We start with a nanobody that lays its CDR3 loop along a strand of its target, a bacterial DUF4387 domain-containing protein, while CDR1 and CDR2 lean on the neighboring helices. Every structure and outcome here is computed, by predicting the complex and assessing its interface, and none is measured.

The target sequence is: MATIYQTAKYIRSKSAGPFWFTIDIFCDGPERFAEFKNSKNIRAETFARIYGAEPDQVKLFFVPDINVIKISIPRKNPQGYRYEKDMHGGQQYTLILDVEL

The starting nanobody is: QVQLQESGGGLVQAGESLRLSCAASGGTFSIDGMGWFRQAPGKEREFVASIDLILGRTYAMDFVKGRFTISRDNSKNTLYLQMNSLKPEDTAVYYCAAVVNGISRGGSEFYDYWGQGTQVTVSS

Co-folded model of the target and the binder:
């Protein structure tokens, strides 16, 4: 089974203001992009479970013009919260690498 | 600032082997992945192989699979490319590259830091 890691060309995450972070998945062309768009596992519920969020709070955007999938997720703890383990948001993408398409 | 320095290139006969090294220095804590690219005269730079520092997984393009092996030492400061069964079409300048705060399995545009390159020439 192909995973996000095996299918994506480039994956990153970063903070989007104090209450959100985003994960960007860049695909190598429209065929790889279509694999994400047609996958039953690339949906809000999957990422909500991984990050401990409600599914209706997770925004999933398929951007075919640039072959990118963008996932917007509410931070469990706001940036700067003293119990936050990933203060910069740059390591959040590592949790989705083994998700199967 | 991450700095990358390649070594180990040279002139060899077809069928022989070479091992390329890439020494990384400077802010290496931020490196999430490393890779090798190559550029033959008159051609576009092309991806050869990568290793990610998150899962420890490697990926190599089909045109080198079984012949080239990417690896690194336990200190994570040196990347290697073992090139076996070399062919004249492997002649190129080989570049080491690093990606910070993300991982990439190709696409030179996603790599943040680059070495100066080392020439590999394979005669028939």
């Amino acid at each position: 089974m192909a995973t996000i890691y095996q299918t994506a060309k480039y994956i990153r995450s970063k903070s989007a203001g104090p209450f959100w972070f985003t994960i960007d998945i860049f695909c190598d062309g429209p065929e790889r992009f279509a694999e994400f768009k047609n996958s039953k596992n690339i949906r809000a519920e999957t990422f909500a479970r991984i990050y401990g969020a409600e599914p209706d709070q997770v925004k999933l955007f398929f951007v075919p013009d640039i072959n990118v999938i963008k996932i917007s997720i509410p931070r469990k703890n706001p940036q700067g919260y003293r119990y936050e383990k990933d203060m910069h948001g740059g390591q959040q993408y590592t949790l989705i690498l083994d998700v199967e398409l | 600032q991450v700095q990358l320095q390649e070594s180990g290139g040279g002139l060899v006969q077809a069928g022989e082997s070479l091992r390329l090294s890439c020494a990384a220095s400077g802010g290496t804590f931020s490196i999430d992945g490393m890779g090798w690219f190559r550029q033959a005269p008159g051609k576009e730079r092309e991806f050869v192989a990568s290793i990610d520092l998150i899962l420890g997984r490697t990926y190599a393009m089909d045109f080198v699979k079984g012949r080239f092996t990417i690896s690194r030492d336990n200190s994570k400061n040196t990347l290697y490319l073992q090139m076996n069964s070399l062919k004249p079409e492997d002649t190129a300048v080989y570049y080491c590259a690093a990606v910070v705060n993300g991982i990439s399995r190709g696409g030179s545009e996603f790599y943040d830091y680059w070495g100066q390159g080392t020439q590999v020439t394979v005669s028939s």

Numbering runs sequentially along each chain, without an antibody scheme. In CDR3, I103 and R105 pair backbone to backbone with target I11 and K9, and F110 rests against target K9, Y10 and F26. In CDR1, D32 hydrogen-bonds to target Y93. From CDR2, I54 and L55 cover target L97, and R57 forms a salt bridge with target D98. This is our first baseline, the best design so far, from which each round is made and against which it is judged.

Round one is G106→K in CDR3, and it is predicted to impair binding. The glycine only grazes target K9, and the lysine only grazes target D28, without forming a salt bridge. Meanwhile, binder D52 stops packing against target Y5. The long side chain seems to gain too little here to offset that disturbance.

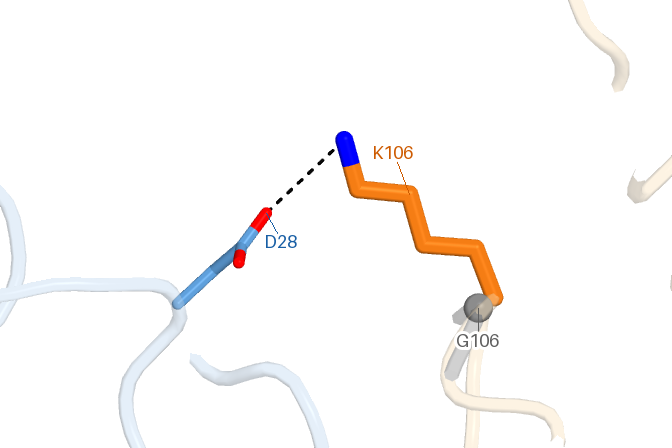
G106→K near target D28, with the old residue in gray, the new one in orange and the target in blue. Only one of the repeated predictions is pictured each time, with dashes for its possible hydrogen bonds; the text counts only contacts that most of the models share.

Round two tries L55→F in CDR2, which is predicted to be harmless but no help. Leucine and phenylalanine both lie against target L97, and binder I54 picks up a contact with target Y93. Either hydrophobic side chain apparently serves, and the baseline stays.

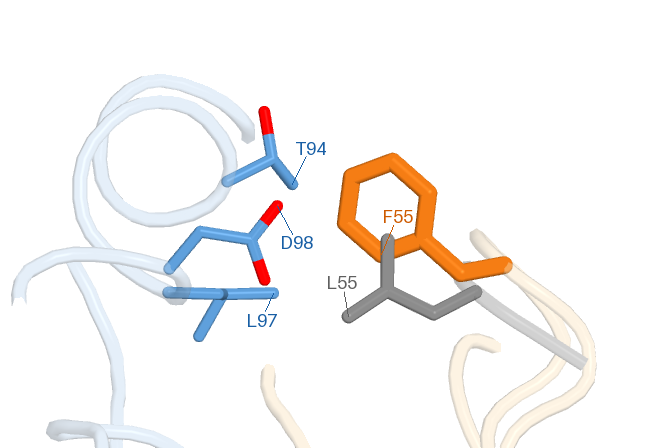
L55→F beside target T94, L97 and D98.

Round three combines L53→W + R105→I + G106→S across CDR2 and CDR3, and predicted affinity falls sharply. Binder L53 and G106 have little or no contact to lose, but R105 packs against target Y5 and Q6 and hydrogen-bonds to the Q6 backbone. The variant has no reliable placement. Trading that long, polar side chain for a branched hydrocarbon is a plausible cause, though the swaps cannot be separated.

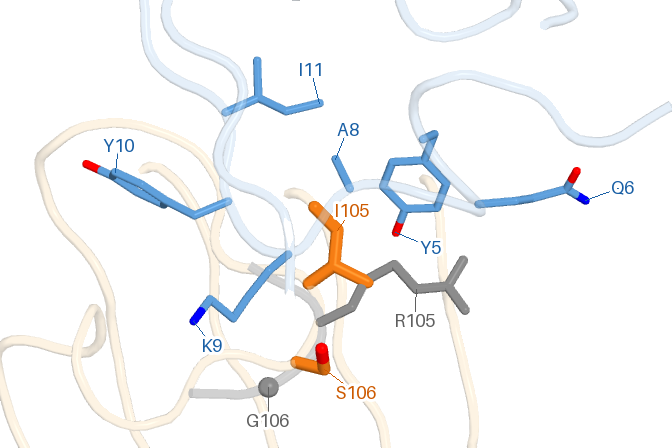
R105→I + G106→S with target Y5, Q6 and A8 through I11.

In round four, I103→V + S104→D + G106→N, all in CDR3, the modelled interface deteriorates badly. In the baseline, I103 nestles among target Y5, Y93 and L97, while S104 touches target Y10 and hydrogen-bonds to the target K9 backbone. The new contacts are too uncertain to read, but shortening a hydrophobic anchor and putting a charge beside it could both undermine the strand pairing.

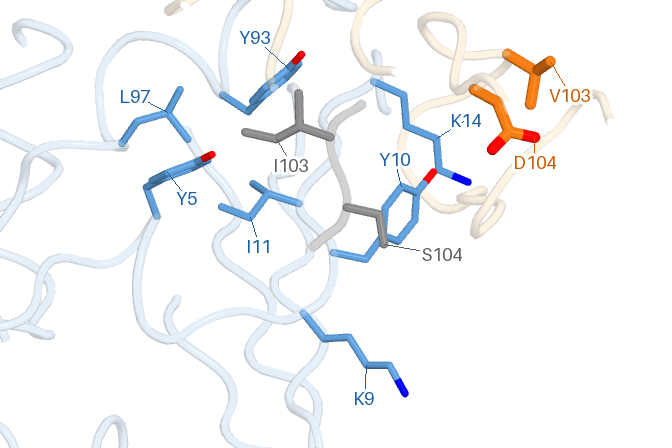
I103→V + S104→D overlaid on the baseline pose, with target residues including Y5, Y10, Y93 and L97.

Round five makes F110→Y in CDR3, and predicted affinity holds about level. The tyrosine ring meets target K9, Y10 and F26 just as phenylalanine does. The added hydroxyl appears to be tolerated without contributing, so F110 stays.

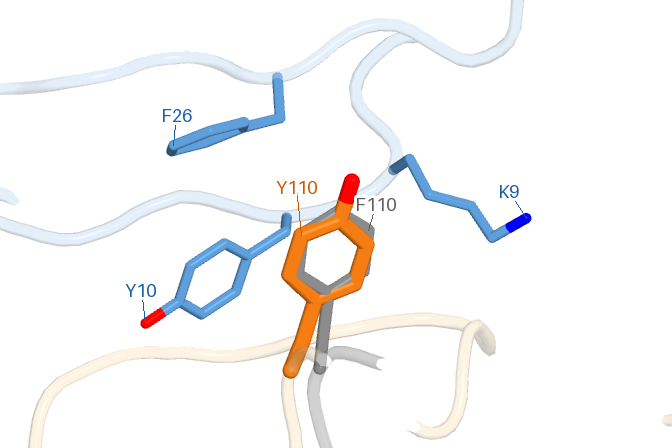
F110→Y against target K9, Y10 and F26.

Round six, S104→V + S108→A in CDR3, is predicted to be harmful. Valine lacks the hydroxyl that lets S104 bond to the target K9 backbone, while binder S108 has no lasting contact to give up. With no dependable pose for the variant, the cause remains open.

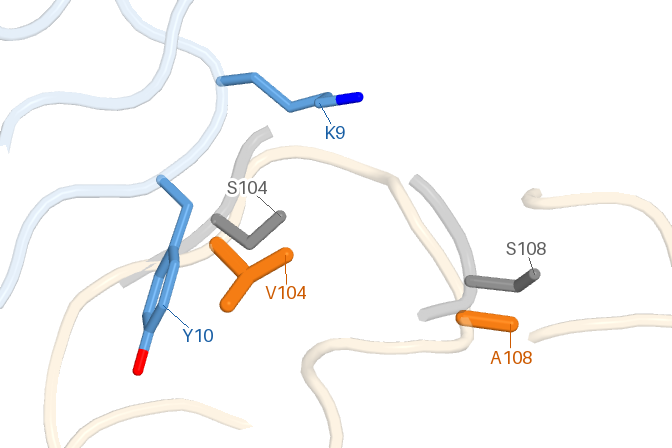
S104→V + S108→A with target K9 and Y10.

Round seven pairs S104→V + G106→K, and the modelled interface comes out about even. V104 stays against target Y10 but loses the bond to target K9, and this time K106 does form a salt bridge with target D28. Binder N101 gains hydrogen bonds to target Y10 and S13. However, binder L55 and I103 come away from target L97, and binder D52 no longer packs against target Y5. Gains and losses seem to cancel, and the baseline is unchanged.

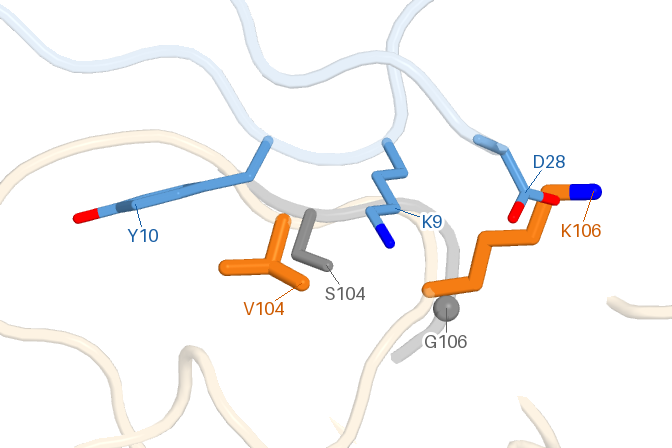
S104→V + G106→K with target K9, Y10 and D28.

Round eight touches every CDR with D32→Y + I54→A + V99→T, and predicted affinity falls. Before the swaps, D32 bonds to target Y93, I54 covers target T94 and L97, and V99 brushes target Y10. Afterward, the nanobody's position is uncertain. Losing the aspartate's bond or the isoleucine's bulk could matter, but neither is tested alone.

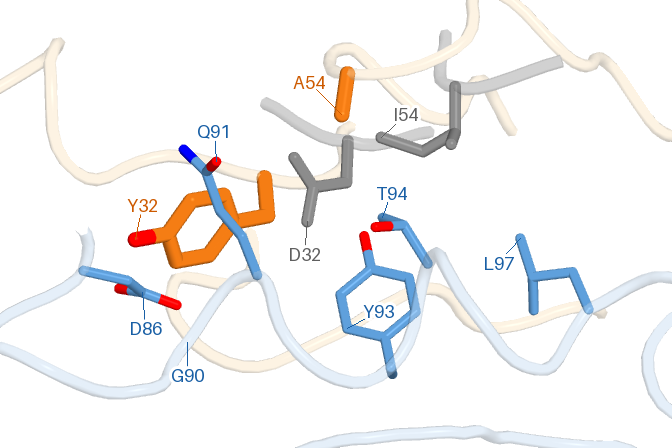
D32→Y + I54→A with target residues including Q91, Y93, T94 and L97.

Round nine, S104→Y + R105→M + G107→D in CDR3, is predicted to impair binding severely. All three original residues lie by target K9, with S104 and R105 bonded to its backbone and G107 just in reach. No trustworthy arrangement emerges for the variant. Added bulk, a lost arginine and a less flexible backbone may together keep the loop from lying along the strand.

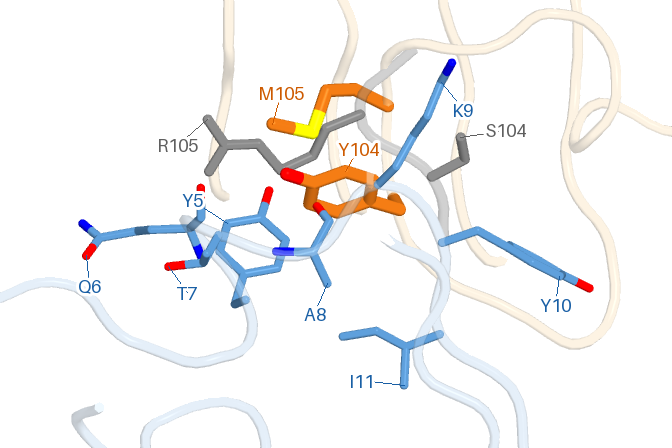
S104→Y + R105→M overlaid on the baseline pose, with target Y5 through I11.

With G106→K + S108→A in round ten, the modelled interface deteriorates. G106 only skims target K9, S108 has no steady partner, and the variant cannot be placed with any certainty. The contacts do not explain this result.

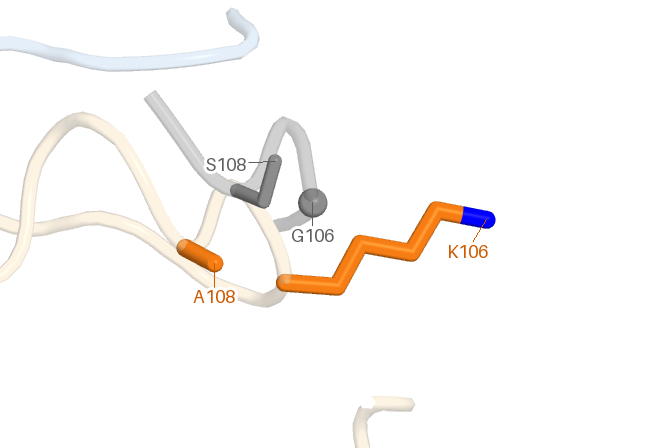
G106→K + S108→A, with no target residue near enough to draw.

Round eleven is G33→T + S104→V + S108→A, and predicted affinity rises. V104 keeps the contact with target Y10 and gives up the bond to target K9. Neither T33, in CDR1, nor A108 steadily touches the target. Elsewhere, binder F29 now meets target H88, binder L55 meets target Y5, and binder N101 hydrogen-bonds to target Q91.

Compare this with round six, which differs only in lacking G33→T. In this combination, the threonine turns a predicted loss into a gain, perhaps by restricting CDR1 and shifting the neighboring loops. All three swaps enter the new baseline.

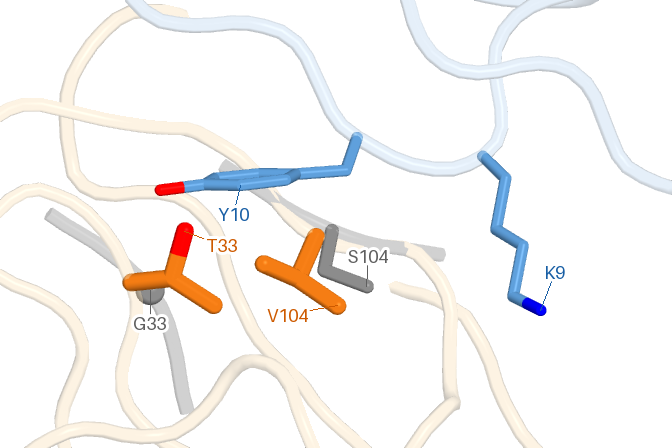
G33→T + S104→V with target K9 and Y10.

Round twelve, V99→Y + G102→W + V104→E in CDR3, is predicted to be very harmful. Both valines lie by target Y10, and G102 sits lightly against target Y10, I11, R12 and Y93. The variant finds no convincing pose. There is probably little room for large rings here, and glutamate may be a poor partner for the target's aromatic ring, but we cannot apportion the blame.

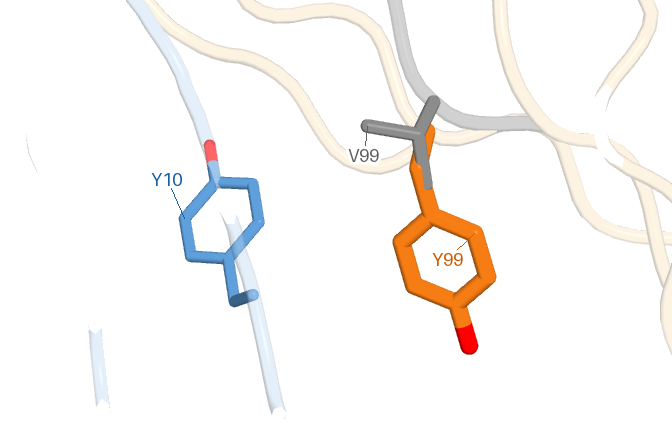
V99→Y overlaid on the baseline pose, beside target Y10.

Round thirteen brings D52→Y + G106→K, in CDR2 and CDR3, and is predicted to improve binding. Where D52 engages target Y5, Y52 hydrogen-bonds to target Y93 and packs against it and target T94. K106 makes a salt bridge with target D28, where glycine has no steady contact. Binder R57, N101 and I103 gain contacts with target L97, Y10 and I11, respectively, while binder F29, I54 and L55 lose theirs with target H88, T94 and Y5.

Both swaps are carried forward and share the credit. Notice that the lysine's salt bridge appears here and in round seven, both times alongside V104, which suggests that its reach depends on the surrounding loop.

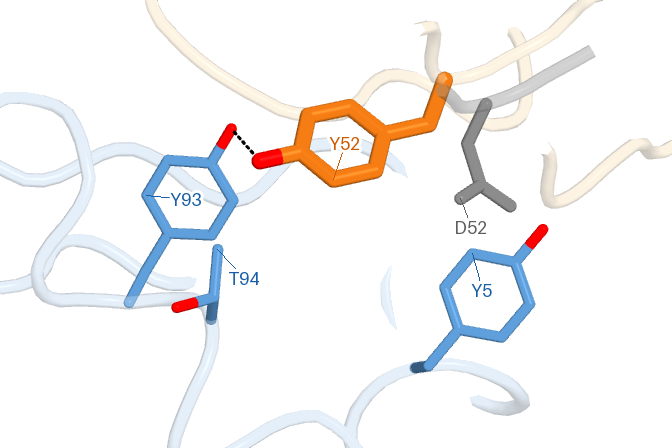
D52→Y with target Y5, Y93 and T94.

Round fourteen tries I54→M + Y59→A in CDR2, and predicted binding is essentially unchanged. I54, by now resting on target Q91, gives way to a methionine resting on target T94. Binder position 59 hardly reaches target Y5 with either side chain. This edge seems permissive, and neither swap is kept.

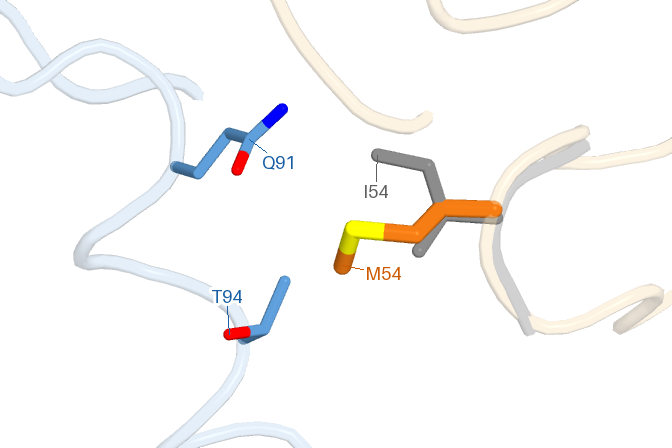
I54→M beside target Q91 and T94.

In round fifteen, the swap is F110→L, and predicted affinity falls steeply. Leucine still touches target K9 and Y10 but no longer reaches target F26. The salt bridge from binder K106 to target D28 also goes, although binder L55 gains a contact with target T94. Since tyrosine is tolerated in round five, this site appears to need the reach and flat face of an aromatic ring.

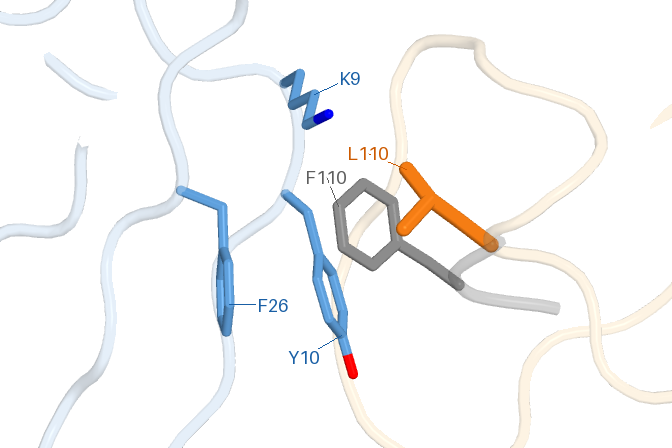
F110→L with target K9, Y10 and F26.

Round sixteen makes E109→Y + F110→Q in CDR3, and the modelled interface deteriorates greatly. In the baseline, E109 forms a salt bridge with target K9, next to the patch that F110 covers. The variant's pose is unresolved, but it lacks both the negative charge at 109 and the ring at 110, and either loss could contribute.

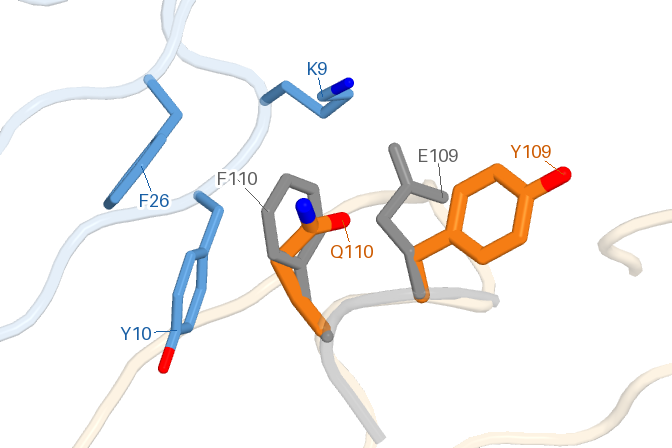
E109→Y + F110→Q with target K9, Y10 and F26.

Round seventeen, Y52→N in CDR2, is predicted to be helpful. Asparagine keeps the hydrogen bond to target Y93 and gives up the ring's packing against target Y93 and T94. Other binder residues move in: D32 packs against target Y93, the G102 backbone bonds to it, and L55 meets target T94. A small, neutral side chain may let the loops close around this helix. N52 joins the baseline.

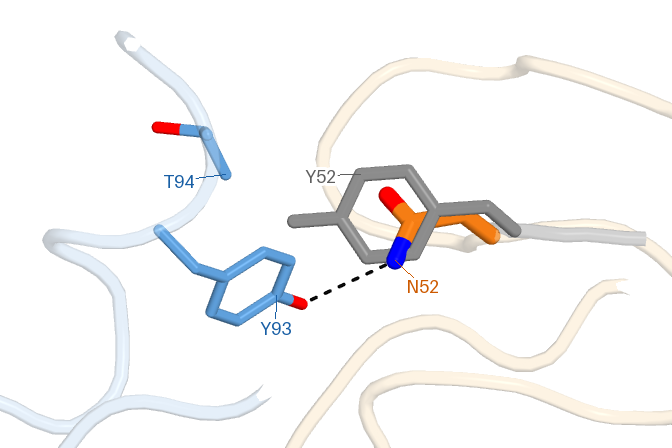
Y52→N beside target Y93 and T94.

Round eighteen is R105→Q in CDR3, and it is predicted to impair binding. Glutamine keeps the packing against target Y5 and a bond to the target A8 backbone, and adds one to the target Y5 backbone. But it loses arginine's hold on target Q6 and the backbone pairing with target K9. The longer side chain probably helps keep the loop aligned with the strand, and R105 stays.

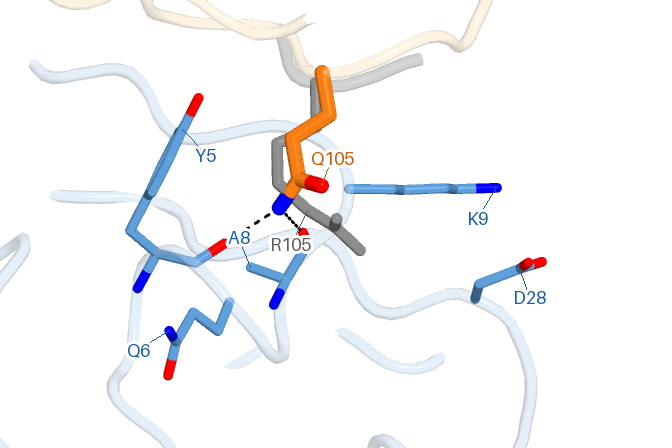
R105→Q with target Y5, Q6, A8, K9 and D28.

The best design overall is therefore the one from round seventeen. It carries G33→T + D52→N + S104→V + G106→K + S108→A, has a confidently modelled interface, and is predicted to bind far better than the start.

Its sequence is: QVQLQESGGGLVQAGESLRLSCAASGGTFSIDTMGWFRQAPGKEREFVASINLILGRTYAMDFVKGRFTISRDNSKNTLYLQMNSLKPEDTAVYYCAAVVNGIVRKGAEFYDYWGQGTQVTVSS

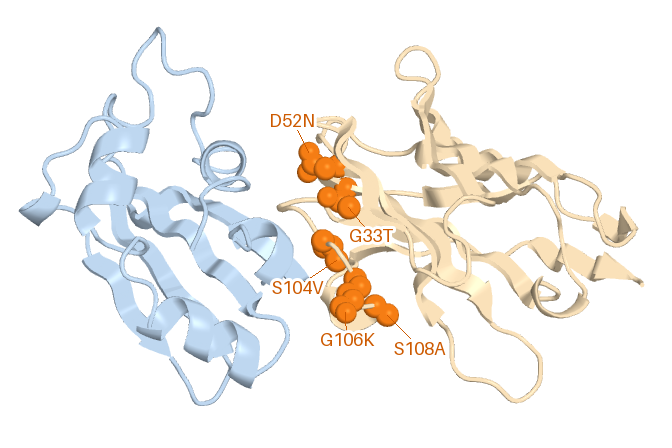
The whole final complex, with the target in pale blue, the nanobody in pale orange and the side chains that differ from the start as orange spheres.

So what does this target want from a binder? The predictions favor a CDR3 paired with the target backbone at K9 and I11. That loop carries a hydrophobic I103 among target Y5, Y93 and L97, a long, hydrogen-bonding R105 reaching target Q6 and A8, and an aromatic ring at 110 against target K9, Y10 and F26. Complementary charges flank this core, with binder E109 on target K9, binder R57 on target D98 and, where the loop allows, binder K106 on target D28.

Around target Y93, the predictions favor small hydrogen-bonding partners, binder D32 and N52, with some freedom among hydrophobic side chains at binder 54 and 55. They also favor threonine at binder 33 alongside V104 and A108, although it makes no steady contact itself. They disfavor removing the ring at 110 or replacing the arginine at 105. On the weaker evidence of combined swaps, they also advise against bulky or acidic side chains in the binder's stretch from 102 to 104, where it lies close along the target's strand.